# A minibinder for the Marinobacter LPP20 family lipoprotein

The target was an LPP20 family lipoprotein from Marinobacter.

Target sequence: MIRTTVKLMAAAVTAGLFAGCAGNAPSEQQSSTSGLPAWVITPGKLVPEGALAATECVPANASMSILKSKSTALARATLAQQIQVNVQAMDKTYQDLTENGAESASGSTFSSVSKQVTDQMLNGAITERVDYIPGPNETTQFCSMVVMAPEQNRKIFEQIIDRSNRQMSPDNEALLYQEFRAKRAAEELEDALEG

Starting minibinder: SEYEEEVQELLALLMQAGRARASEYAEEGAEIEAFGYAYVDDDDNFHADFEVESNDPDVERKLRRFFRRIIRKARRRFRRILRKYQ

Predicted starting complex, target first:
């Protein structure tokens, strides 16, 4: 029975991630986003091409040091999951690039190594923003945005390729890199839910 | 365990899909306040819900519809995962 750990992480992440309350409108520099700052809702729009960003929030019920540590850890975990989804797309593309796809079962060539590589390199995701954000029901959230710079993303990609023990032409590697860094639309993520 | 990993991946994917849709409307200029959760309890029951408020009632309605749809799909996939490991 392992659902307790899944419940805790899922509940905390979920409550924090959508917890943009409109209480303090970010009126000046922000575009016409919702009442939440853009770095909370659309962090990926604020970073250079090839970078990854994620923002996670926790209830503001501890010291700032603790809140920053917790929300940063959650944001890094979200980056890891974003990478995992893109690596699954790499697996599908690689399967199409090989003649028969007979090498690995069900296209797990890169997914089988990606979690270890990502976990080892998550400290490369740097906390770029933190703030207290109004939450629902008169609550306050503390949010952290982490960014994985394009160079660091390239290194993660290269490590995944290296550990998969597959030889790649430059053209195939470039194609796989495009999958690795692609931003997934909601429709693609919805389709992935079905399997 | 493999069960735990598949459930965690499913829950993360569900939350990512919800965020992605909300972000798409926010990029179009909607003001959105949303909260959600998803988890599997100790008795293997799937729980998920999303709350949303927006300054645009059409966006609010479309988001609720989308959230219900992805929750339904995630619950169905959870049932398949559960059967796989029973």
């Amino acid at each position: 029975m392992i659902r307790t750990t899944v419940k805790l992480m899922a509940a905390a992440v979920t409550a924090g991630l959508f917890a943009g309350c409109a209480g303090n409108a970010p009126s000046e520099q922000q575009s016409s986003t919702s009442g939440l700052p853009a770095w909370v809702i659309t962090p990926g729009k604020l970073v250079p091409e090839g970078a990854l960003a994620a923002t996670e929030c926790v209830p503001a019920n501890a010291s700032m040091s603790i809140l920053k540590s917790k929300s940063t850890a959650l944001a890094r975990a979200t980056l890891a999951q974003q990478i995992q989804v893109n690596v699954q797309a790499m697996d599908k593309t690689y399967q199409d690039l090989t003649e028969n796809g007979a090498e690995s079962a069900s296209g797990s060539t890169f997914s089988s190594v990606s979690k270890q590589v990502t976990d080892q390199m998550l400290n490369g995701a740097i906390t770029e923003r933190v703030d207290y954000i109004p939450g629902p029901n008169e609550t306050t959230q503390f949010c952290s945005m982490v960014v994985m710079a394009p160079e660091q993303n390239r290194k993660i990609f290269e490590q995944i390729i290296d550990r998969s023990n597959r030889q790649m032409s430059p053209d195939n590697e470039a194609l796989l890199y495009q999958e690795f860094r692609a931003k997934r639309a909601a429709e693609e993520l919805e389709d992935a839910l079905e399997g | 365990s493999e069960y735990e990993e598949e459930v965690q991946e499913l829950l993360a994917l569900l939350m990512q899909a919800g965020r992605a849709r909300a972000s798409e409307y926010a990029e179009e200029g909607a003001e959105i306040e949303a909260f959600g959760y998803a988890y599997v309890d100790d008795d293997d029951n799937f729980h998920a819900d999303f709350e949303v408020e927006s300054n645009d009632p059409d966006v609010e309605r479309k988001l609720r519809r989308f959230f219900r749809r992805i929750i339904r799909k995630a619950r169905r996939r959870f049932r398949r995962i559960l059967r796989k490991y029973q």

All structures and binding effects described here were predicted by computation, and none was measured in a laboratory.

## The binder's first strand, adjoining loop and second helix

The first round changed binder Val40 to Gln, in the first strand, and predicted affinity was about the same. Valine had grazed target Lys7, while glutamine found no lasting partner. The binder moved, and its Asp44 lost a salt bridge to target Arg3. The starting design remained the parent, meaning the best design so far.

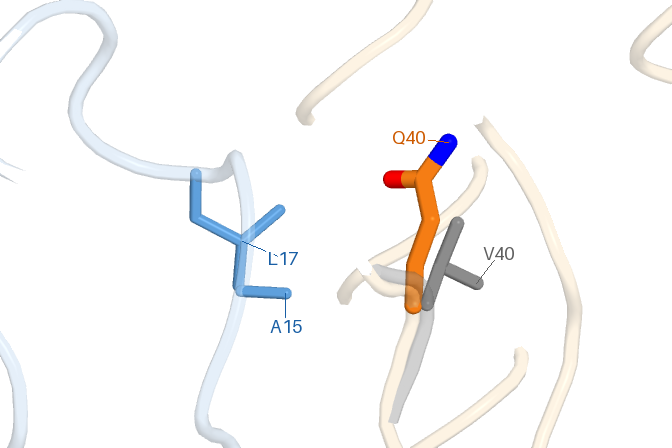
Val40 to Gln near target Ala15 and Leu17, with the old binder overlaid on the new pose, the old side chain gray, the new one orange and target residues blue. In every panel, a dashed line is a polar contact in that particular model; some don't hold up in repeat predictions, and the text doesn't count them.

Ala30 to Asn, in the loop before that strand, scored level with the parent and was not kept. A faint contact with target Thr33 disappeared, as did the salt bridge from binder Glu5 to target Lys115, suggesting that neither mattered much.

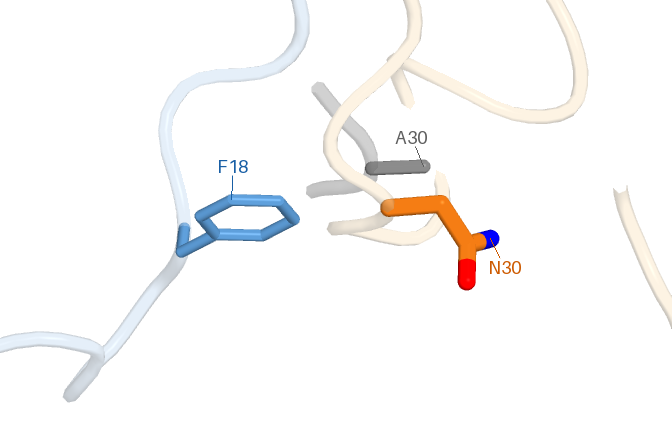
Ala30 to Asn, with target Phe18.

In the second helix, Arg69 to Ser was predicted to be tolerated. Arginine had rested against target Glu190 in a salt bridge. Serine formed a hydrogen bond to the same carboxylate as the binder repositioned, which may have compensated. The parent stood.

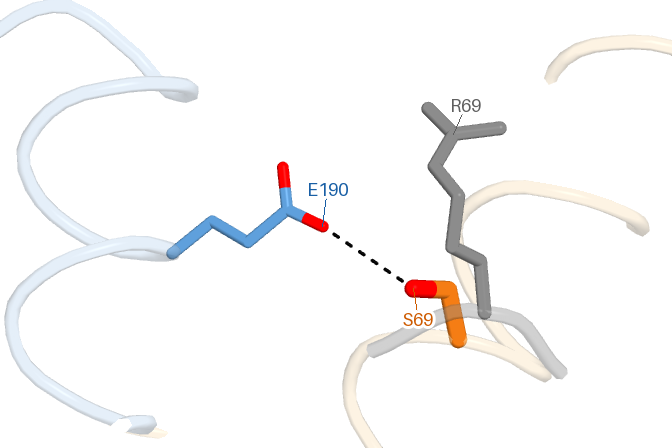
Arg69 to Ser, with target Glu190.

Back in the first strand, Glu33 to Ile was superior by the score and became the parent. Glutamate had brushed target Phe18, and isoleucine met target Ser34 and Gly35 just as lightly. The binder resettled, losing salt bridges from its Glu5, Glu27 and Asp44 to target Lys115, Lys45 and Arg3, respectively. These contacts did not explain the gain, though branched side chains like isoleucine generally suit strands.

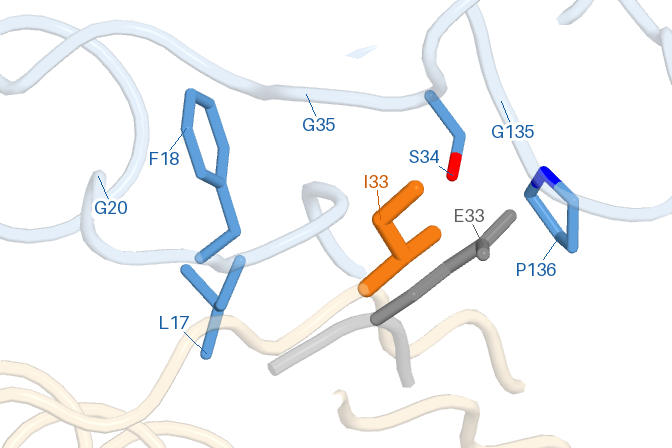
Glu33 to Ile, with target residues including Phe18, Ser34 and Gly35.

Arg80 to Lys, in the second helix, left predicted affinity essentially unchanged and was set aside. Arginine had donated a hydrogen bond to the backbone of target Glu194, whereas lysine, in an altered pose, held on to nothing. That bond appeared dispensable.

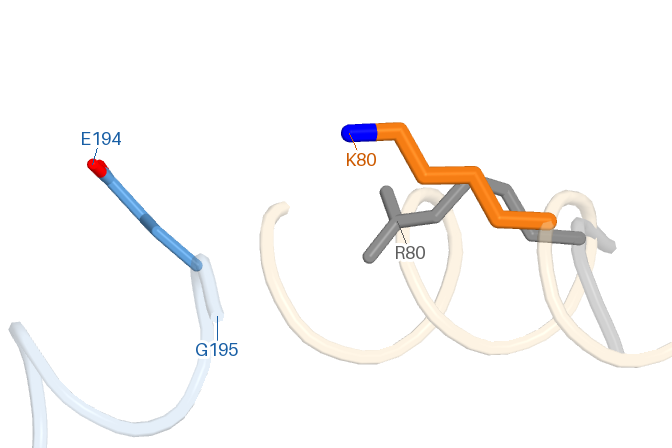
Arg80 to Lys, with target Glu194 and Gly195.

The loop mutation Gly29 to Ala was a predicted loss, so glycine stayed. Glycine had no regular partner, and alanine only skimmed target Ala19. Meanwhile the binder moved, and its Glu27 lost a salt bridge to target Lys183. Glycine allows backbone angles that alanine disfavors, and this loop may have needed them.

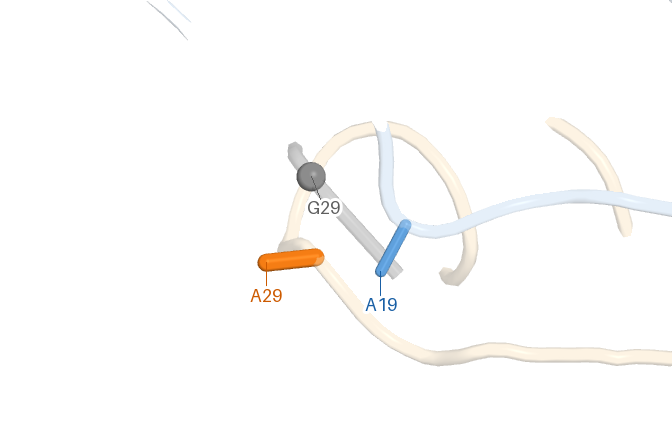
Gly29 to Ala, with target Ala19.

Phe35 to Thr, in the first strand, scored about even with the parent and was not adopted. The ring had lain against target Pro136 and Gln141, while threonine met target Gly16 and Leu17 in a rearranged complex. The binder's first helix gained contacts with target Val85 and Gln88 but lost some with Leu189 and Leu193, perhaps an even trade.

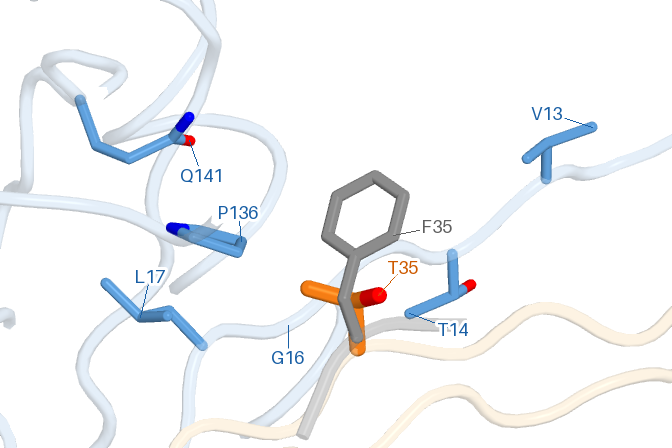
Phe35 to Thr, with target residues including Gly16, Leu17, Pro136 and Gln141.

Arg76 to Leu, in the second helix, was neutral by the score, and the parent was retained. Neither side chain engaged the target, which probably explained why removing the charge mattered so little.

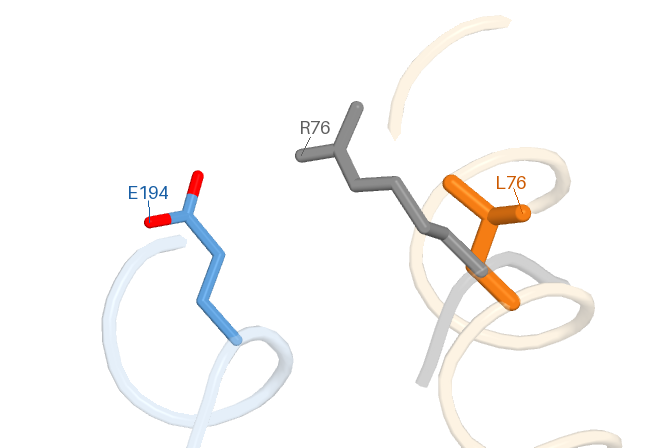
Arg76 to Leu, with target Glu194.

## The binder's amino terminus, first helix and first strand

At the amino terminus, Ser1 to Tyr scored below the parent and was dropped. The binder sat differently, but neither residue made a persistent contact with the target, so the cause remained unclear.

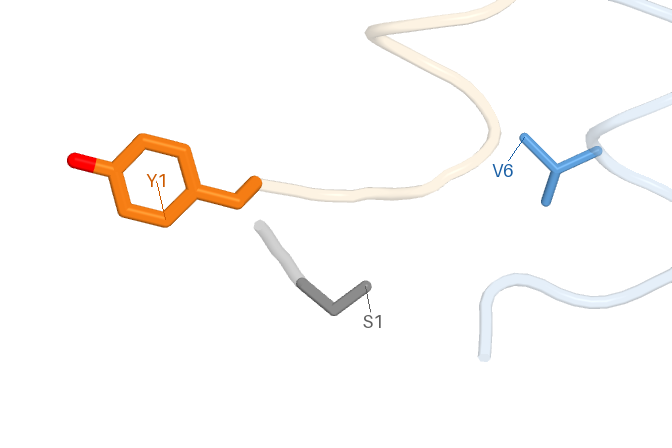
Ser1 to Tyr, with target Val6.

With Gln16 to Leu, in the first helix, predicted affinity was higher, and the mutation was carried forward. Glutamine had nestled against target Gln81 and Gln82. As the binder adjusted, leucine preserved both contacts and also reached target Leu189. A nonpolar side chain spanning two target helices plausibly buried more hydrophobic surface than the amide had.

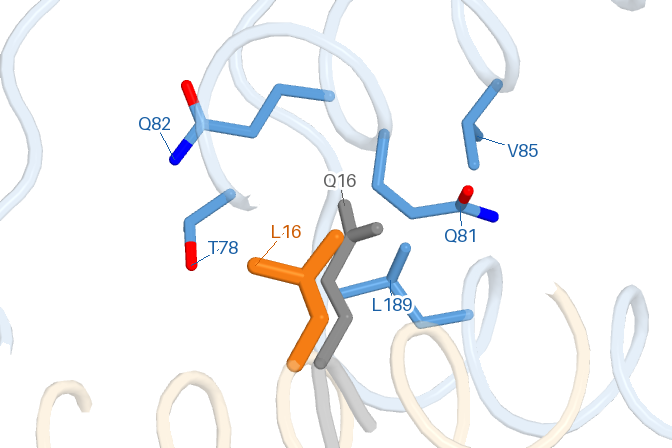
Gln16 to Leu, with target Thr78, Gln81, Gln82, Val85 and Leu189.

The next round repeated Phe35 to Thr on this new parent, and it was predicted to be tolerated. Despite some movement of the binder, threonine leaned on target Pro136 as phenylalanine had. The aromatic ring seemed unnecessary, but without a gain from replacing it, phenylalanine stayed.

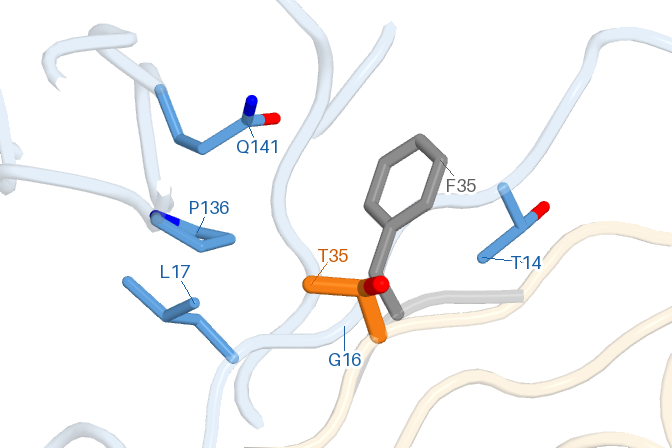
Phe35 to Thr, with target Thr14, Gly16, Leu17, Pro136 and Gln141.

Arg19 to Lys, in the first helix, scored above the parent and replaced it. Both residues lay against target Phe18, hydrogen-bonded to the backbone of target Thr55 and formed a salt bridge with target Glu56. The unchanged contacts offered no explanation, although lysine's smaller charged tip may have fitted more comfortably.

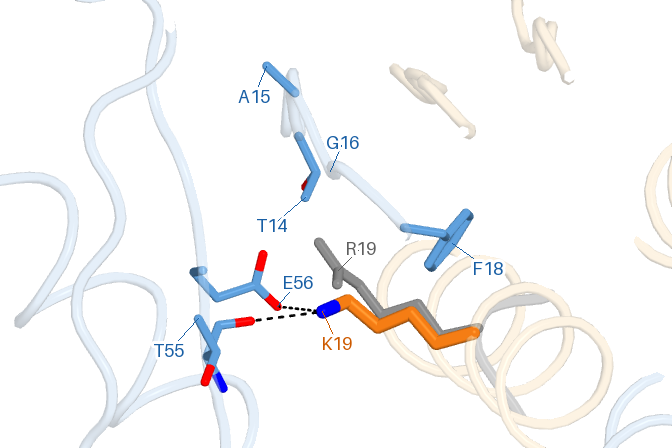
Arg19 to Lys, with target residues including Phe18, Thr55 and Glu56.

In the same helix, Leu14 to Met was predicted to be advantageous and was kept. Target Leu193 was the partner both before and after. Methionine is also hydrophobic but is longer and more flexible, so it might have molded itself better to that leucine.

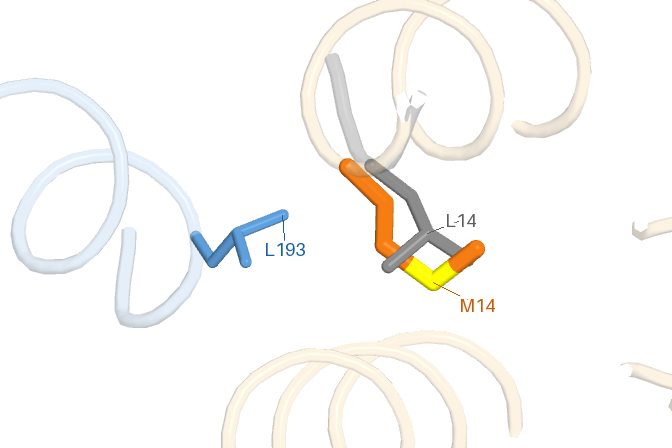
Leu14 to Met, with target Leu193.

## The binder's second helix and first strand

Phe67 to Ile, in the second helix, made no clear difference to predicted affinity, and the parent stood. Neither residue consistently reached the target, yet the binder moved, its Met14 losing its packing against target Leu193 and its Arg69 against target Glu190. The ring may have influenced the interface indirectly, through the binder's own fold.

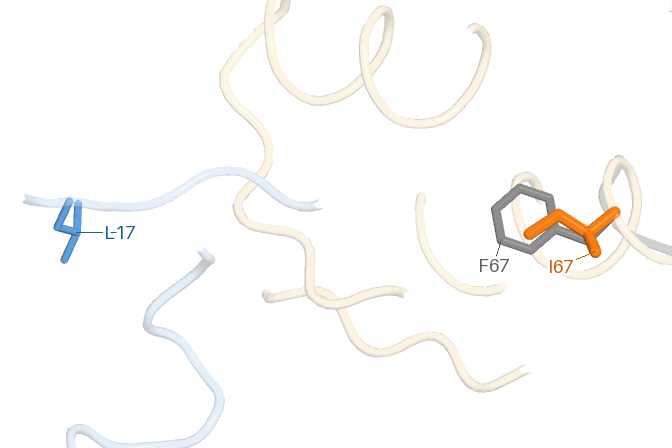
Phe67 to Ile, with target Leu17.

Val40 to Ala, in the first strand, scored on a par with the parent and was not retained. Valine by now had no stable partner, and alanine made only glancing contact with target Ala11. As with glutamine earlier, the position seemed to contribute little.

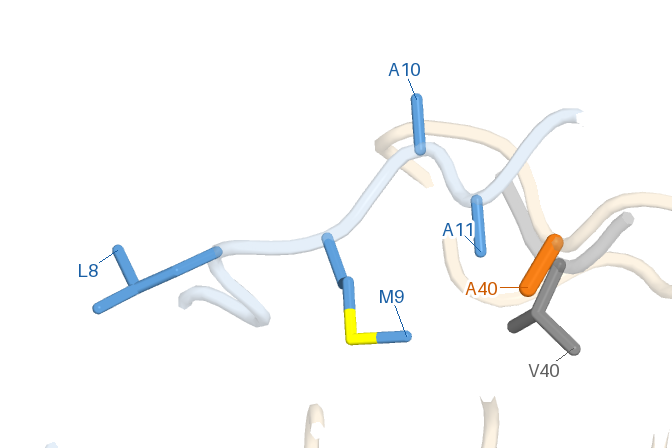
Val40 to Ala, with target Leu8, Met9, Ala10 and Ala11.

## The whole interface

The best design combined Glu33 to Ile, Gln16 to Leu, Arg19 to Lys and Leu14 to Met. It scored far above the start, and its interface was predicted with confidence.

Final minibinder: SEYEEEVQELLALMMLAGKARASEYAEEGAEIIAFGYAYVDDDDNFHADFEVESNDPDVERKLRRFFRRIIRKARRRFRRILRKYQ

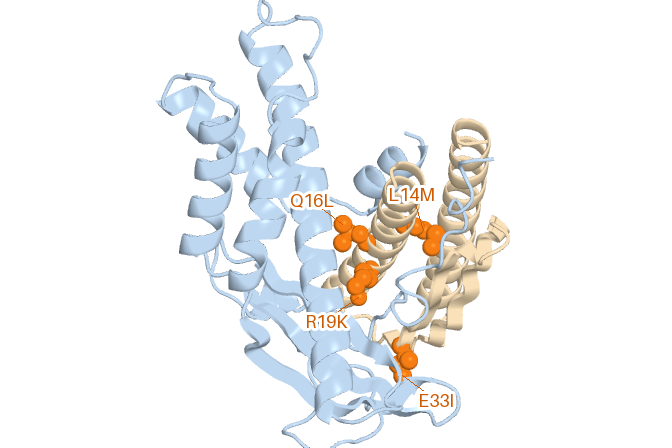
The final complex, with the target pale blue, the binder pale orange and side chains that differ from the start as orange spheres.

So what did the predictions favor against this target? First, they favored a nonpolar face on the binder's first helix. Its Leu13, Met14, Leu16, Ala17 and Ala20 covered target Ala186, Leu189, Ala192 and Leu193, with binder Leu16 also reaching target Gln81 and Gln82. Methionine was preferred to leucine at position 14, and leucine to glutamine at 16. Position 19 presented a positive charge to target Glu56, with lysine scoring above arginine.

The binder's second helix supplied hydrophobic Phe66 and Ile70 around target Glu190 and Leu193, and basic Arg69 and Lys73 toward target Glu190 and Glu194. Binder Arg77 bonded to the target backbone nearby. Of these five, only Arg69 was varied, and serine served about equally. Elsewhere, binder Glu9 and Glu27 paired with target Lys115 and Lys183.

Finally, the predictions preferred isoleucine to glutamate at binder position 33 and were indifferent to the mutations tried at 30, 35, 40, 67, 76 and 80. They argued against alanine in place of the loop's Gly29, and against tyrosine at the amino terminus.